Target, an ASCH domain-containing protein from the TACK group: MRKMKFKLEYLKLLKMGKKRSTIRLEKKYREGEVIYLADTSGRIYGKARVSKIIEKSLNELDDVDALIDGFEDLQELKNALSNIYGEISDRQTIYIYYLDIIGWWKEPT

Starting binder, a nanobody (VHH): QVQLVESGGGLVQAGGSLRLSCAASGFTVSNDNMYWYRQAPGKEREWVAAIYYLTGETEYADSVKGRFTISRDNAKNTVYLQMNSLKPEDTAVYYCYVFVNAFYWGQGTQVTVSA

The two are predicted to dock like this:
């Protein structure tokens, strides 16, 4: 079972029910795959199933994608992606991983 | 179309019990993870319990483990939160929650636990 790593603030959003997806630049995970929810140091907090993967170009993201990913709007999402990955072409392929939370056994505090 | 309607809240003395209900429509509770959350005045909404549809497993926040039980009745399309040994710090509005194609929250039901 592989780890999917998050900043602690995003693990909090997942636990609070304010986030149900993550956006990555790589097609690393498969639909139906169960993964550990981990922080950036690899500490495990819970488990999720990858329920759906949507492939888009960066410029195809919208406010609905942002809301599901835990952001107030598209600009906030794009700012967060830029902080994580640096400058990203508007034609960059991105993968939206929808997450079906299985459980938590540690609080992301 | 998706709707969640909580009921069963009220005023109860410390040490007492309540059972909350979450009647669901627009989806089938056995096909999605179902959650209870609560929000005390002036605090952030916090996770309380989950029932996971794939395994039927249940999980609880540390503050409620051993006192609260989440369950479901698939025939009634309803999720329950049995709350035992209630404490004043359990006082909150309790919300039922699901993600289907978007985030859906119920209206909430008030639970007040008096000393």
């Amino acid at each position: 079972m592989r780890k999917m790593k998050f900043k602690l603030e995003y693990l909090k959003l997942l636990k609070m029910g304010k986030k149900r997806s993550t956006i990555r630049l790589e097609k690393k995970y498969r639909e139906g795959e169960v993964i550990y929810l981990a922080d950036t140091s690899g500490r495990i907090y819970g488990k999720a199933r990858v329920s759906k993967i949507i492939e888009k170009s960066l410029n195809e993201l919208d406010d609905v994608d942002a809301l599901i990913d835990g952001f107030e709007d598209l600009q906030e999402l794009k700012n967060a992606l830029s902080n994580i990955y640096g400058e990203i072409s508007d034609r960059q392929t991105i993968y939206i991983y929808y997450l079906d939370i299985i459980g938590w056994w540690k609080e992301p505090t | 179309q998706v709707q969640l309607v909580e009921s069963g809240g009220g005023l109860v003395q410390a040490g007492g019990s309540l059972r909350l209900s979450c009647a669901a429509s627009g989806f089938t509770v056995s096909n999605d993870n179902m959650y209870w959350y609560r929000q005390a005045p002036g605090k952030e909404r916090e996770w309380v319990a989950a029932i996971y549809y794939l395994t039927g497993e249940t999980e609880y926040a540390d503050s409620v483990k051993g006192r609260f039980t989440i369950s479901r009745d698939n025939a009634k399309n309803t999720v329950y939160l049995q709350m035992n040994s209630l404490k004043p710090e359990d006082t909150a509005v309790y919300y039922c929650y699901v993600f289907v194609n978007a985030f859906y929250w119920g209206q909430g039901t008030q639970v007040t636990v008096s000393a």

The site spans the target's helical residues L14 to M16, L67 and I68, strand residues R49, Y98 and D100 to W104, and loop residues G17, K18, R20 and E107. Residues are numbered sequentially along each chain, without an antibody numbering scheme. All structures and outcomes here are model predictions, untested by experiment. Each mutant is built on the best design so far and compared with it.

## Mutant 1: Y97->F

The binder's Y97, in CDR3, rests on target G17 and hydrogen-bonds to its backbone. Y97->F comes out behind in the prediction, with no reliable pose. Phenylalanine keeps the ring but lacks the hydroxyl, which suggests that the hydrogen bond matters.

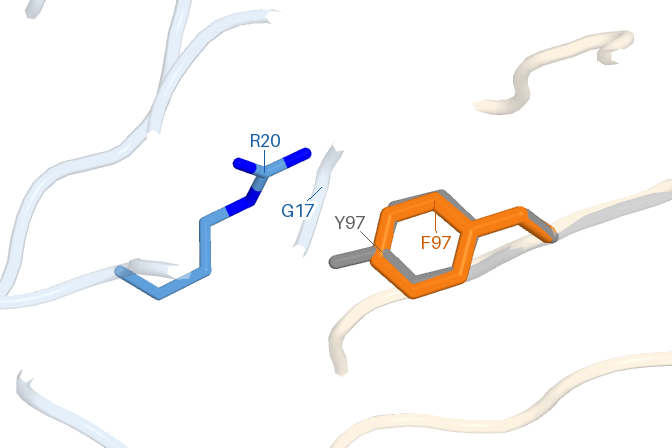
Y97->F is laid onto the earlier pose near G17 and R20, with the old side chain gray, the new one orange and target residues blue. Only one of the repeated predictions is pictured each time, with dashes for its possible hydrogen bonds; some don't hold up in repeat predictions, and the text doesn't count them.

## Mutant 2: Y53->W

In CDR2, Y53 hydrogen-bonds to target R49 and D100. Replacing it with tryptophan is predicted to be harmful, and the binder's placement becomes uncertain. The larger ring system may fit poorly against this charged pair.

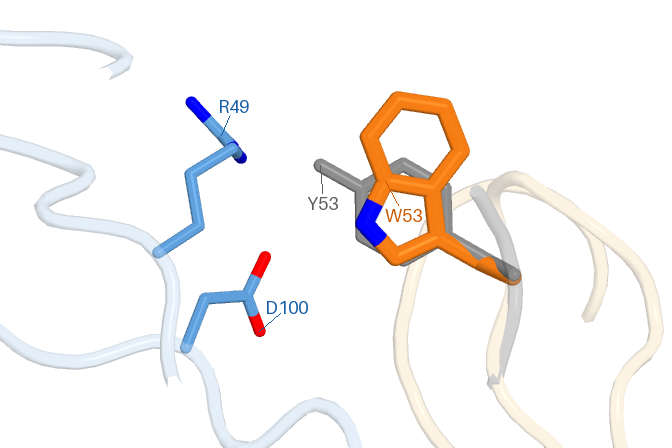
Y53->W is superposed on the earlier pose beside target R49 and D100.

## Mutant 3: N101->R

The binder's N101, in CDR3, only grazes target I68. N101->R falls behind in the prediction and yields no dependable pose. So faint a contact explains little, though a long, positive side chain may be unwelcome near a hydrophobic residue.

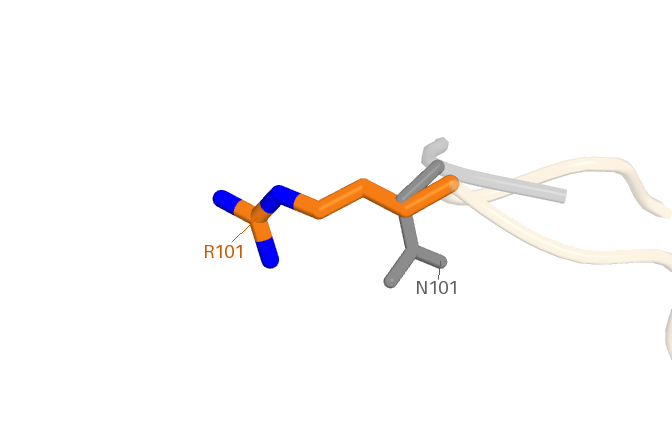
N101->R is shown with no target residue close enough to draw.

## Mutant 4: Y52->R

Y52 of CDR2 lies against target I101, I102 and G103. The prediction finds Y52->R harmful and cannot place the mutant with confidence. A flexible, charged arginine probably covers this largely nonpolar stretch less well than an aromatic ring.

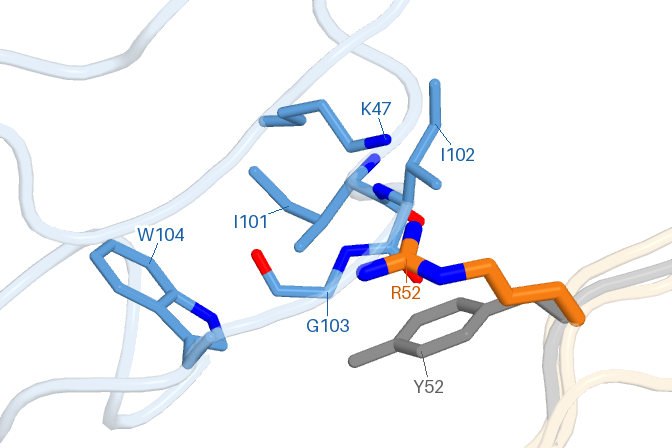
Y52->R is laid onto the earlier pose among target K47, I101, I102, G103 and W104.

## Mutant 5: E57->S

E57, also in CDR2, makes no lasting contact with the target. E57->S comes out far ahead in the prediction, and this mutant becomes the best design so far.

The serine merely brushes target I102 and G103, but contacts change elsewhere. Binder Y52 gains a hydrogen bond to the backbone of target K15, and the backbone of binder F99 gains one to target R20. On the other side of the balance, Y52 stops packing on target G103, binder F103 leaves target K18, and binder D62 comes near the like-charged target E107. Removing an unpaired charge beside a nonpolar strand may let the whole binder settle better.

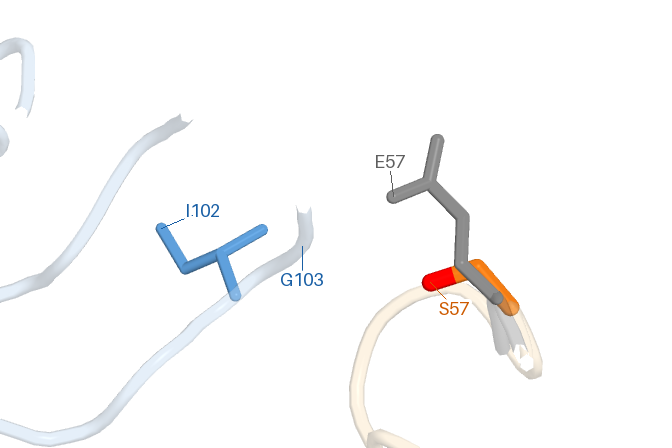
E57->S is shown near target I102 and G103, with the old binder laid onto the new pose.

## Mutant 6: N31->S

With S57 in place, the next replacement is at N31 in CDR1, which has no persistent target contact. N31->S is predicted to be very harmful. The serine just reaches target R20, while binder L54 loses its packing on target I102. These small changes do not explain so large a setback.

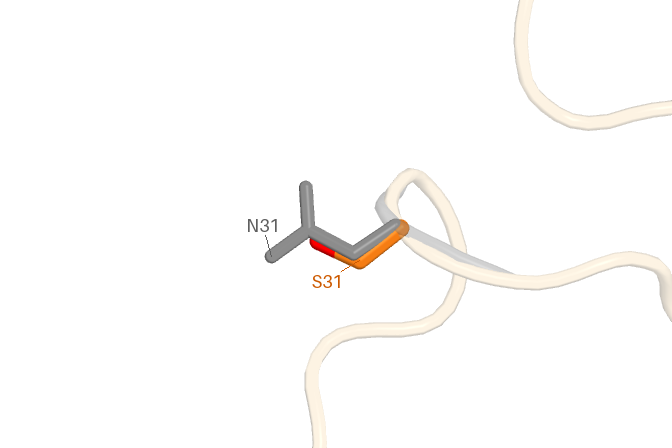
N31->S is shown with the old binder laid onto the new pose and no target residue near enough to draw.

## Mutant 7: L54->D

L54 in CDR2 sits against target I102. L54->D lands far behind in the prediction, without a trustworthy pose. Aspartate probably loses the hydrophobic contact and adds a charge that is costly to shield from water.

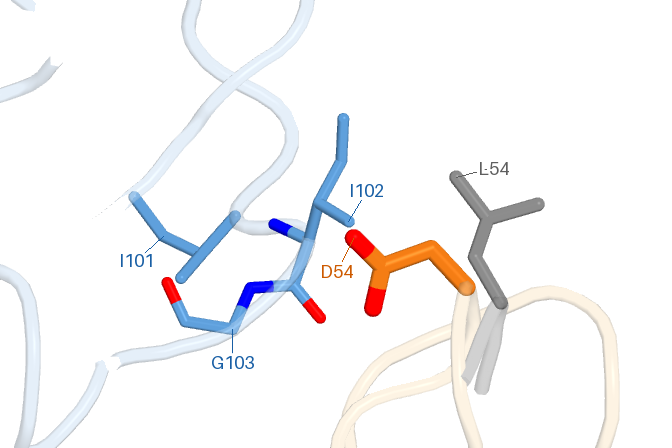
L54->D is superposed on the earlier pose beside target I101, I102 and G103.

## Mutant 8: Y35->D

The ring of Y35, in CDR1, covers target M16 and G17. Changing it to aspartate is predicted to be strongly harmful, and no clear pose emerges. Glycine leaves the target's backbone exposed, a surface that a broad ring likely covers better than a short, charged group.

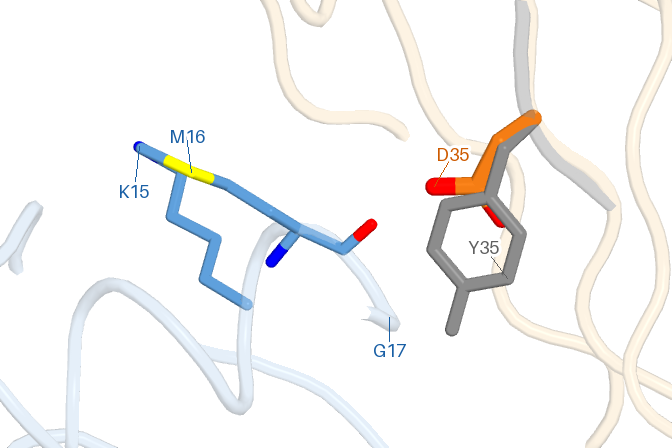
Y35->D is laid onto the earlier pose next to target K15, M16 and G17.

## Mutant 9: N33->I

N33 in CDR1 hydrogen-bonds to the backbone of target I101. With N33->I, the design comes out far behind in the prediction and its placement is unresolved. Isoleucine is similar in size but its side chain cannot hydrogen-bond, so the target's backbone probably loses a partner.

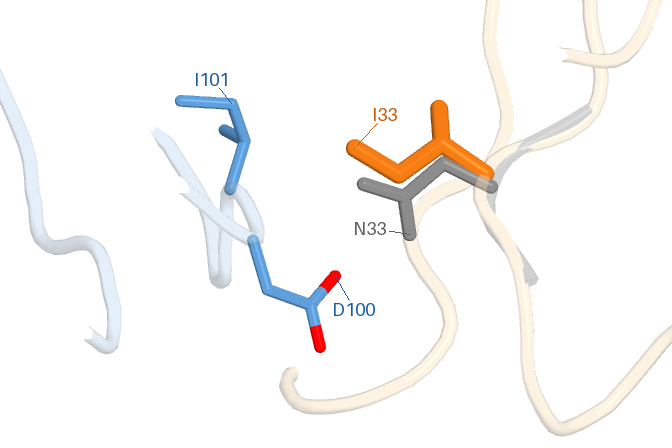
N33->I is superposed on the earlier pose near target D100 and I101.

## Mutant 10: F99->L

F99 in CDR3 nestles against target R20, I68 and Y98, and its backbone hydrogen-bonds to R20. F99->L is predicted to do considerable harm, leaving no reliable pose. Hydrophobicity alone seems insufficient: a flat aromatic ring can lie against arginine and tyrosine in a way that branched leucine cannot.

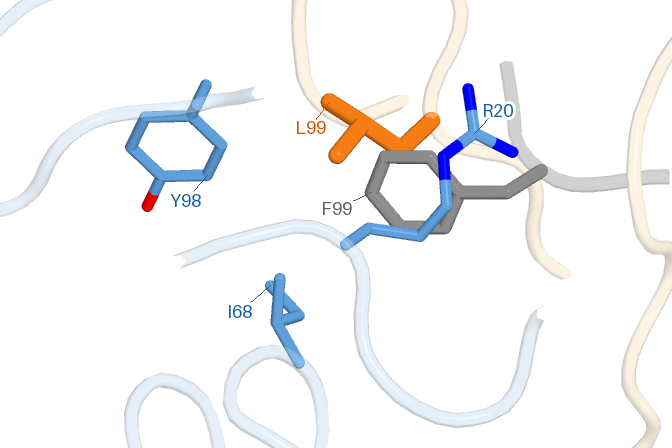
F99->L is shown with target R20, I68 and Y98.

## Mutant 11: E59->D

E59 in CDR2 packs against target K15 and W104, forms a salt bridge with K15, and lies near the like-charged target E107. E59->D comes out behind in the prediction.

Aspartate keeps the salt bridge and the proximity to E107 but loses the packing. Binder Y52 gains contact with target G103, and binder F103 with target R20, without making up the difference. Glutamate's extra methylene appears useful in addition to its charge.

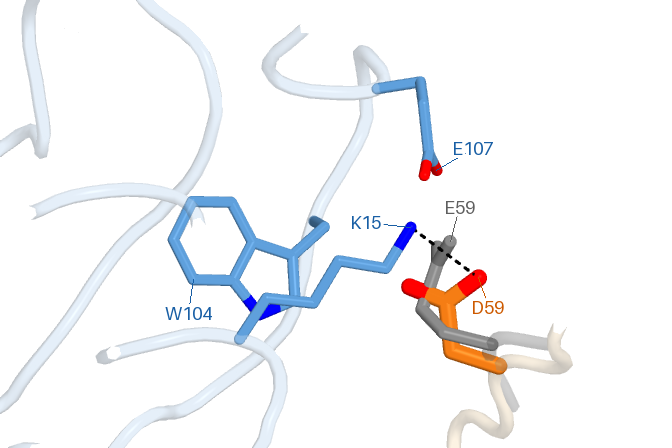
E59->D is shown among target K15, W104 and E107.

## Mutant 12: Y52->Q

In the best design so far, binder Y52 packs against target I101, I102 and W104, and hydrogen-bonds to W104 and the backbone of K15. Y52->Q is predicted to be very harmful. The binder adopts a different pose, in which glutamine has no lasting target contact. As with arginine, polar groups apparently cannot substitute for the ring.

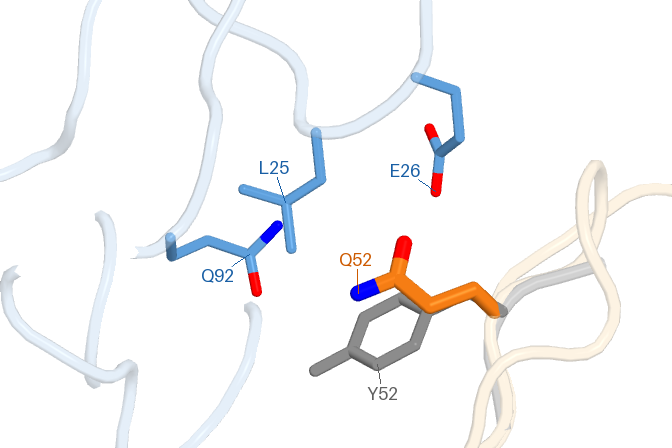
Y52->Q is shown near target L25, E26 and Q92, with the old binder laid onto the new pose.

## Mutant 13: F99->S

This replacement puts serine in place of the CDR3 ring that meets target R20, I68 and Y98. F99->S trails far behind in the prediction. The pose shifts and serine holds no steady contact. Binder N33 also loses its hydrogen bond to target I101, and binder F103 leaves target I68. Together with the leucine result, this suggests that F99 helps anchor the wider interface.

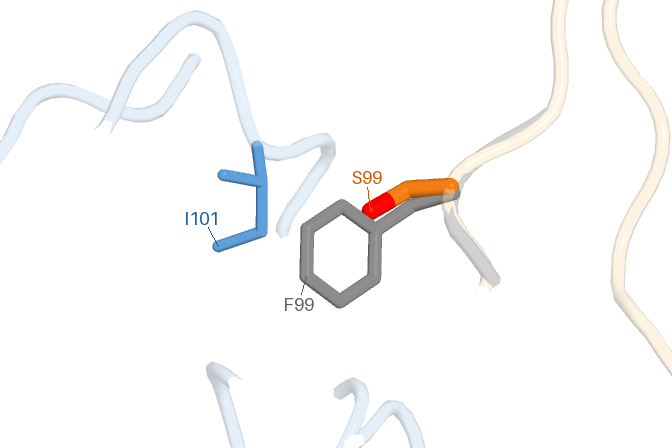
F99->S is shown near target I101, with the old binder laid onto the new pose.

## Mutant 14: Y35->E

Binder Y35, which lies over target M16 and G17, now becomes glutamate. The replacement is predicted to be highly harmful, and the pose is uncertain. Greater reach than aspartate does not help, probably because the ring is still missing and the charge remains.

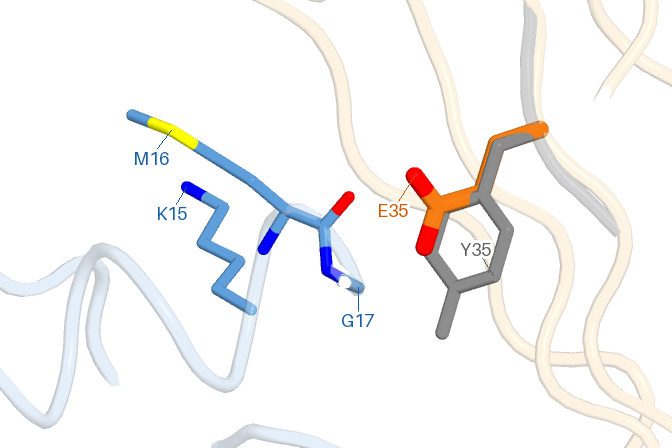
Y35->E is laid onto the earlier pose beside target K15, M16 and G17.

## Mutant 15: Y53->H

Binder Y53 hydrogen-bonds to target R49 and D100 and also packs against D100. Y53->H comes out ahead in the prediction, so the best design so far now carries E57->S/Y53->H.

Histidine gives up the bond to R49 but keeps both interactions with D100, and binder F103 gains packing on target R20. Given the tryptophan result, a compact polar ring seems to suit this spot better than a bulky one.

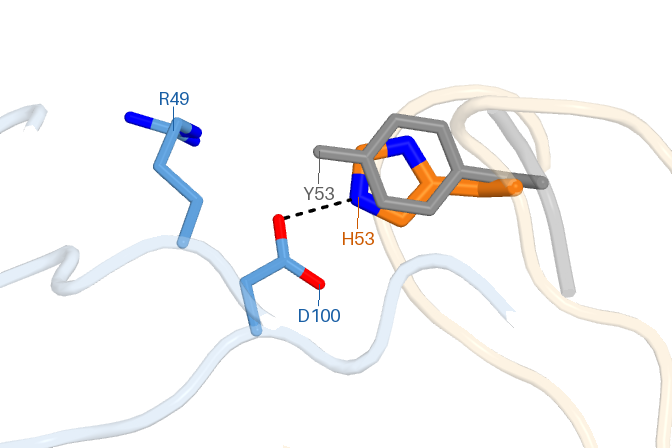
Y53->H is shown beside target R49 and D100.

## Mutant 16: A50->H

A50 in CDR2 makes only glancing contact with target K15. A50->H is predicted to be very harmful, with no convincing placement of the binder. There may be too little room for a ring, since binder W47, Y52 and E59 already gather around K15.

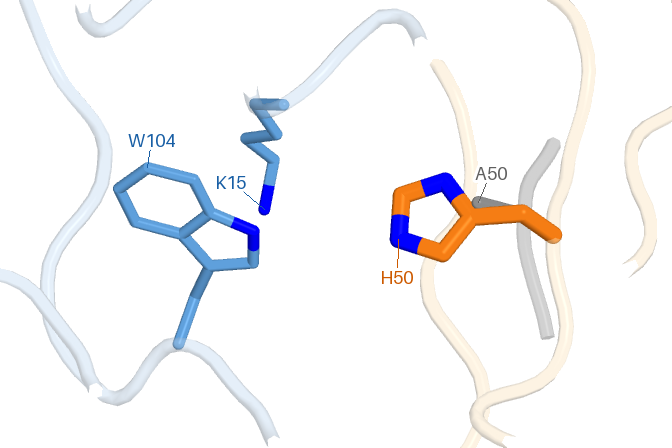
A50->H is shown with target K15 and W104.

## Mutant 17: Y35->H

Histidine is tried in place of binder Y35, over target M16 and G17. Y35->H comes out far behind in the prediction and gives no dependable pose. Histidine, aspartate and glutamate are all smaller and more polar than tyrosine, so this position probably needs a broad, mostly nonpolar face.

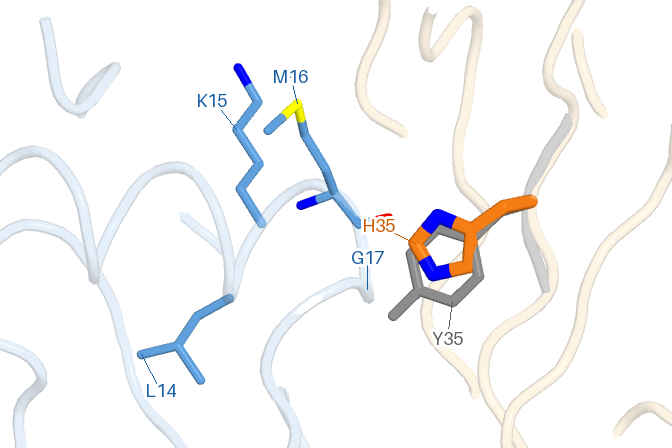
Y35->H is superposed on the earlier pose near target L14, K15, M16 and G17.

## Mutant 18: N33->I

N33->I is tried again, this time with H53 present. Binder N33 still hydrogen-bonds to the backbone of target I101. The replacement is again predicted to be strongly harmful.

Here isoleucine packs against I101, but the hydrogen bond is gone. Binder H53 also loses its packing on target D100, and binder F99 its backbone bond to target R20. A hydrophobic contact appears to be a poor exchange for asparagine's polar one.

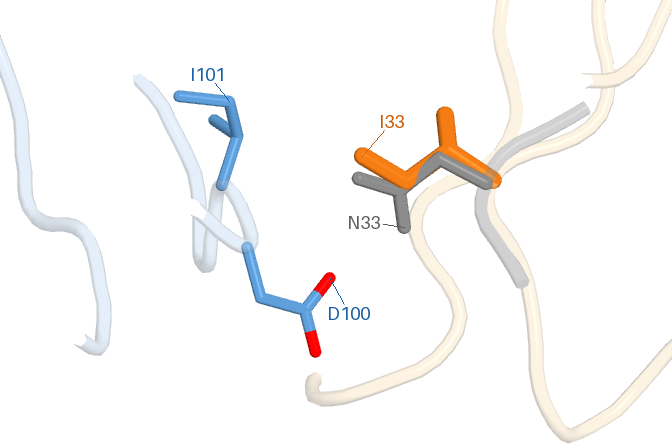
N33->I is shown next to target D100 and I101.

## What the target wants

The best design overall carries E57->S/Y53->H. It comes out far ahead of the starting binder in the prediction, and its interface is modelled with confidence.

Final sequence: QVQLVESGGGLVQAGGSLRLSCAASGFTVSNDNMYWYRQAPGKEREWVAAIYHLTGSTEYADSVKGRFTISRDNAKNTVYLQMNSLKPEDTAVYYCYVFVNAFYWGQGTQVTVSA

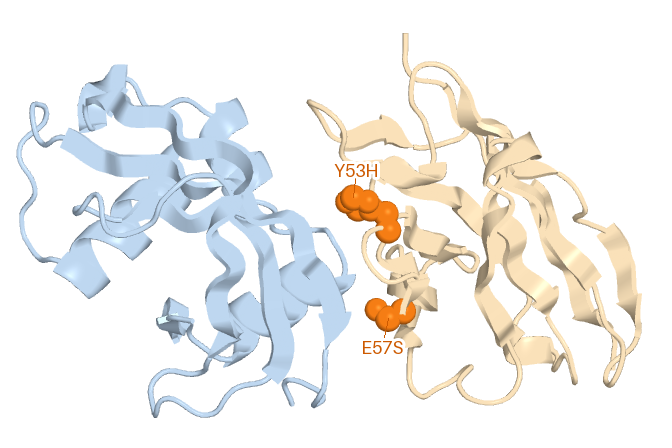
The final complex shows the target in pale blue and the binder in pale orange, with the changed side chains, H53 and S57, as orange spheres.

The predictions favor aromatic rings at the binder's main packing positions: Y35 over target M16 and G17, Y52 against target I101 and W104, and F99 against target R20, I68 and Y98. Binder L54 adds hydrophobic contact with target I102. Binder Y37, W47 and F103 also pack against the target, though no mutant tests them.

They also favor well-placed polar groups. Binder N33 and Y97 hydrogen-bond to the target's backbone at I101 and G17, the compact H53 pairs with target D100, and E59 has the length to pack against target K15 and W104 as well as form a salt bridge with K15. At binder position 57, small, neutral serine is strongly preferred to glutamate.

In the binder, the predictions argue against shrinking the main packing rings, introducing charge at positions 35, 52, 54 or 101, adding bulk at 50 or 53, and removing side-chain hydrogen bonds to the target's backbone. They also favor keeping N31, a reminder that a residue can matter without steadily touching the target.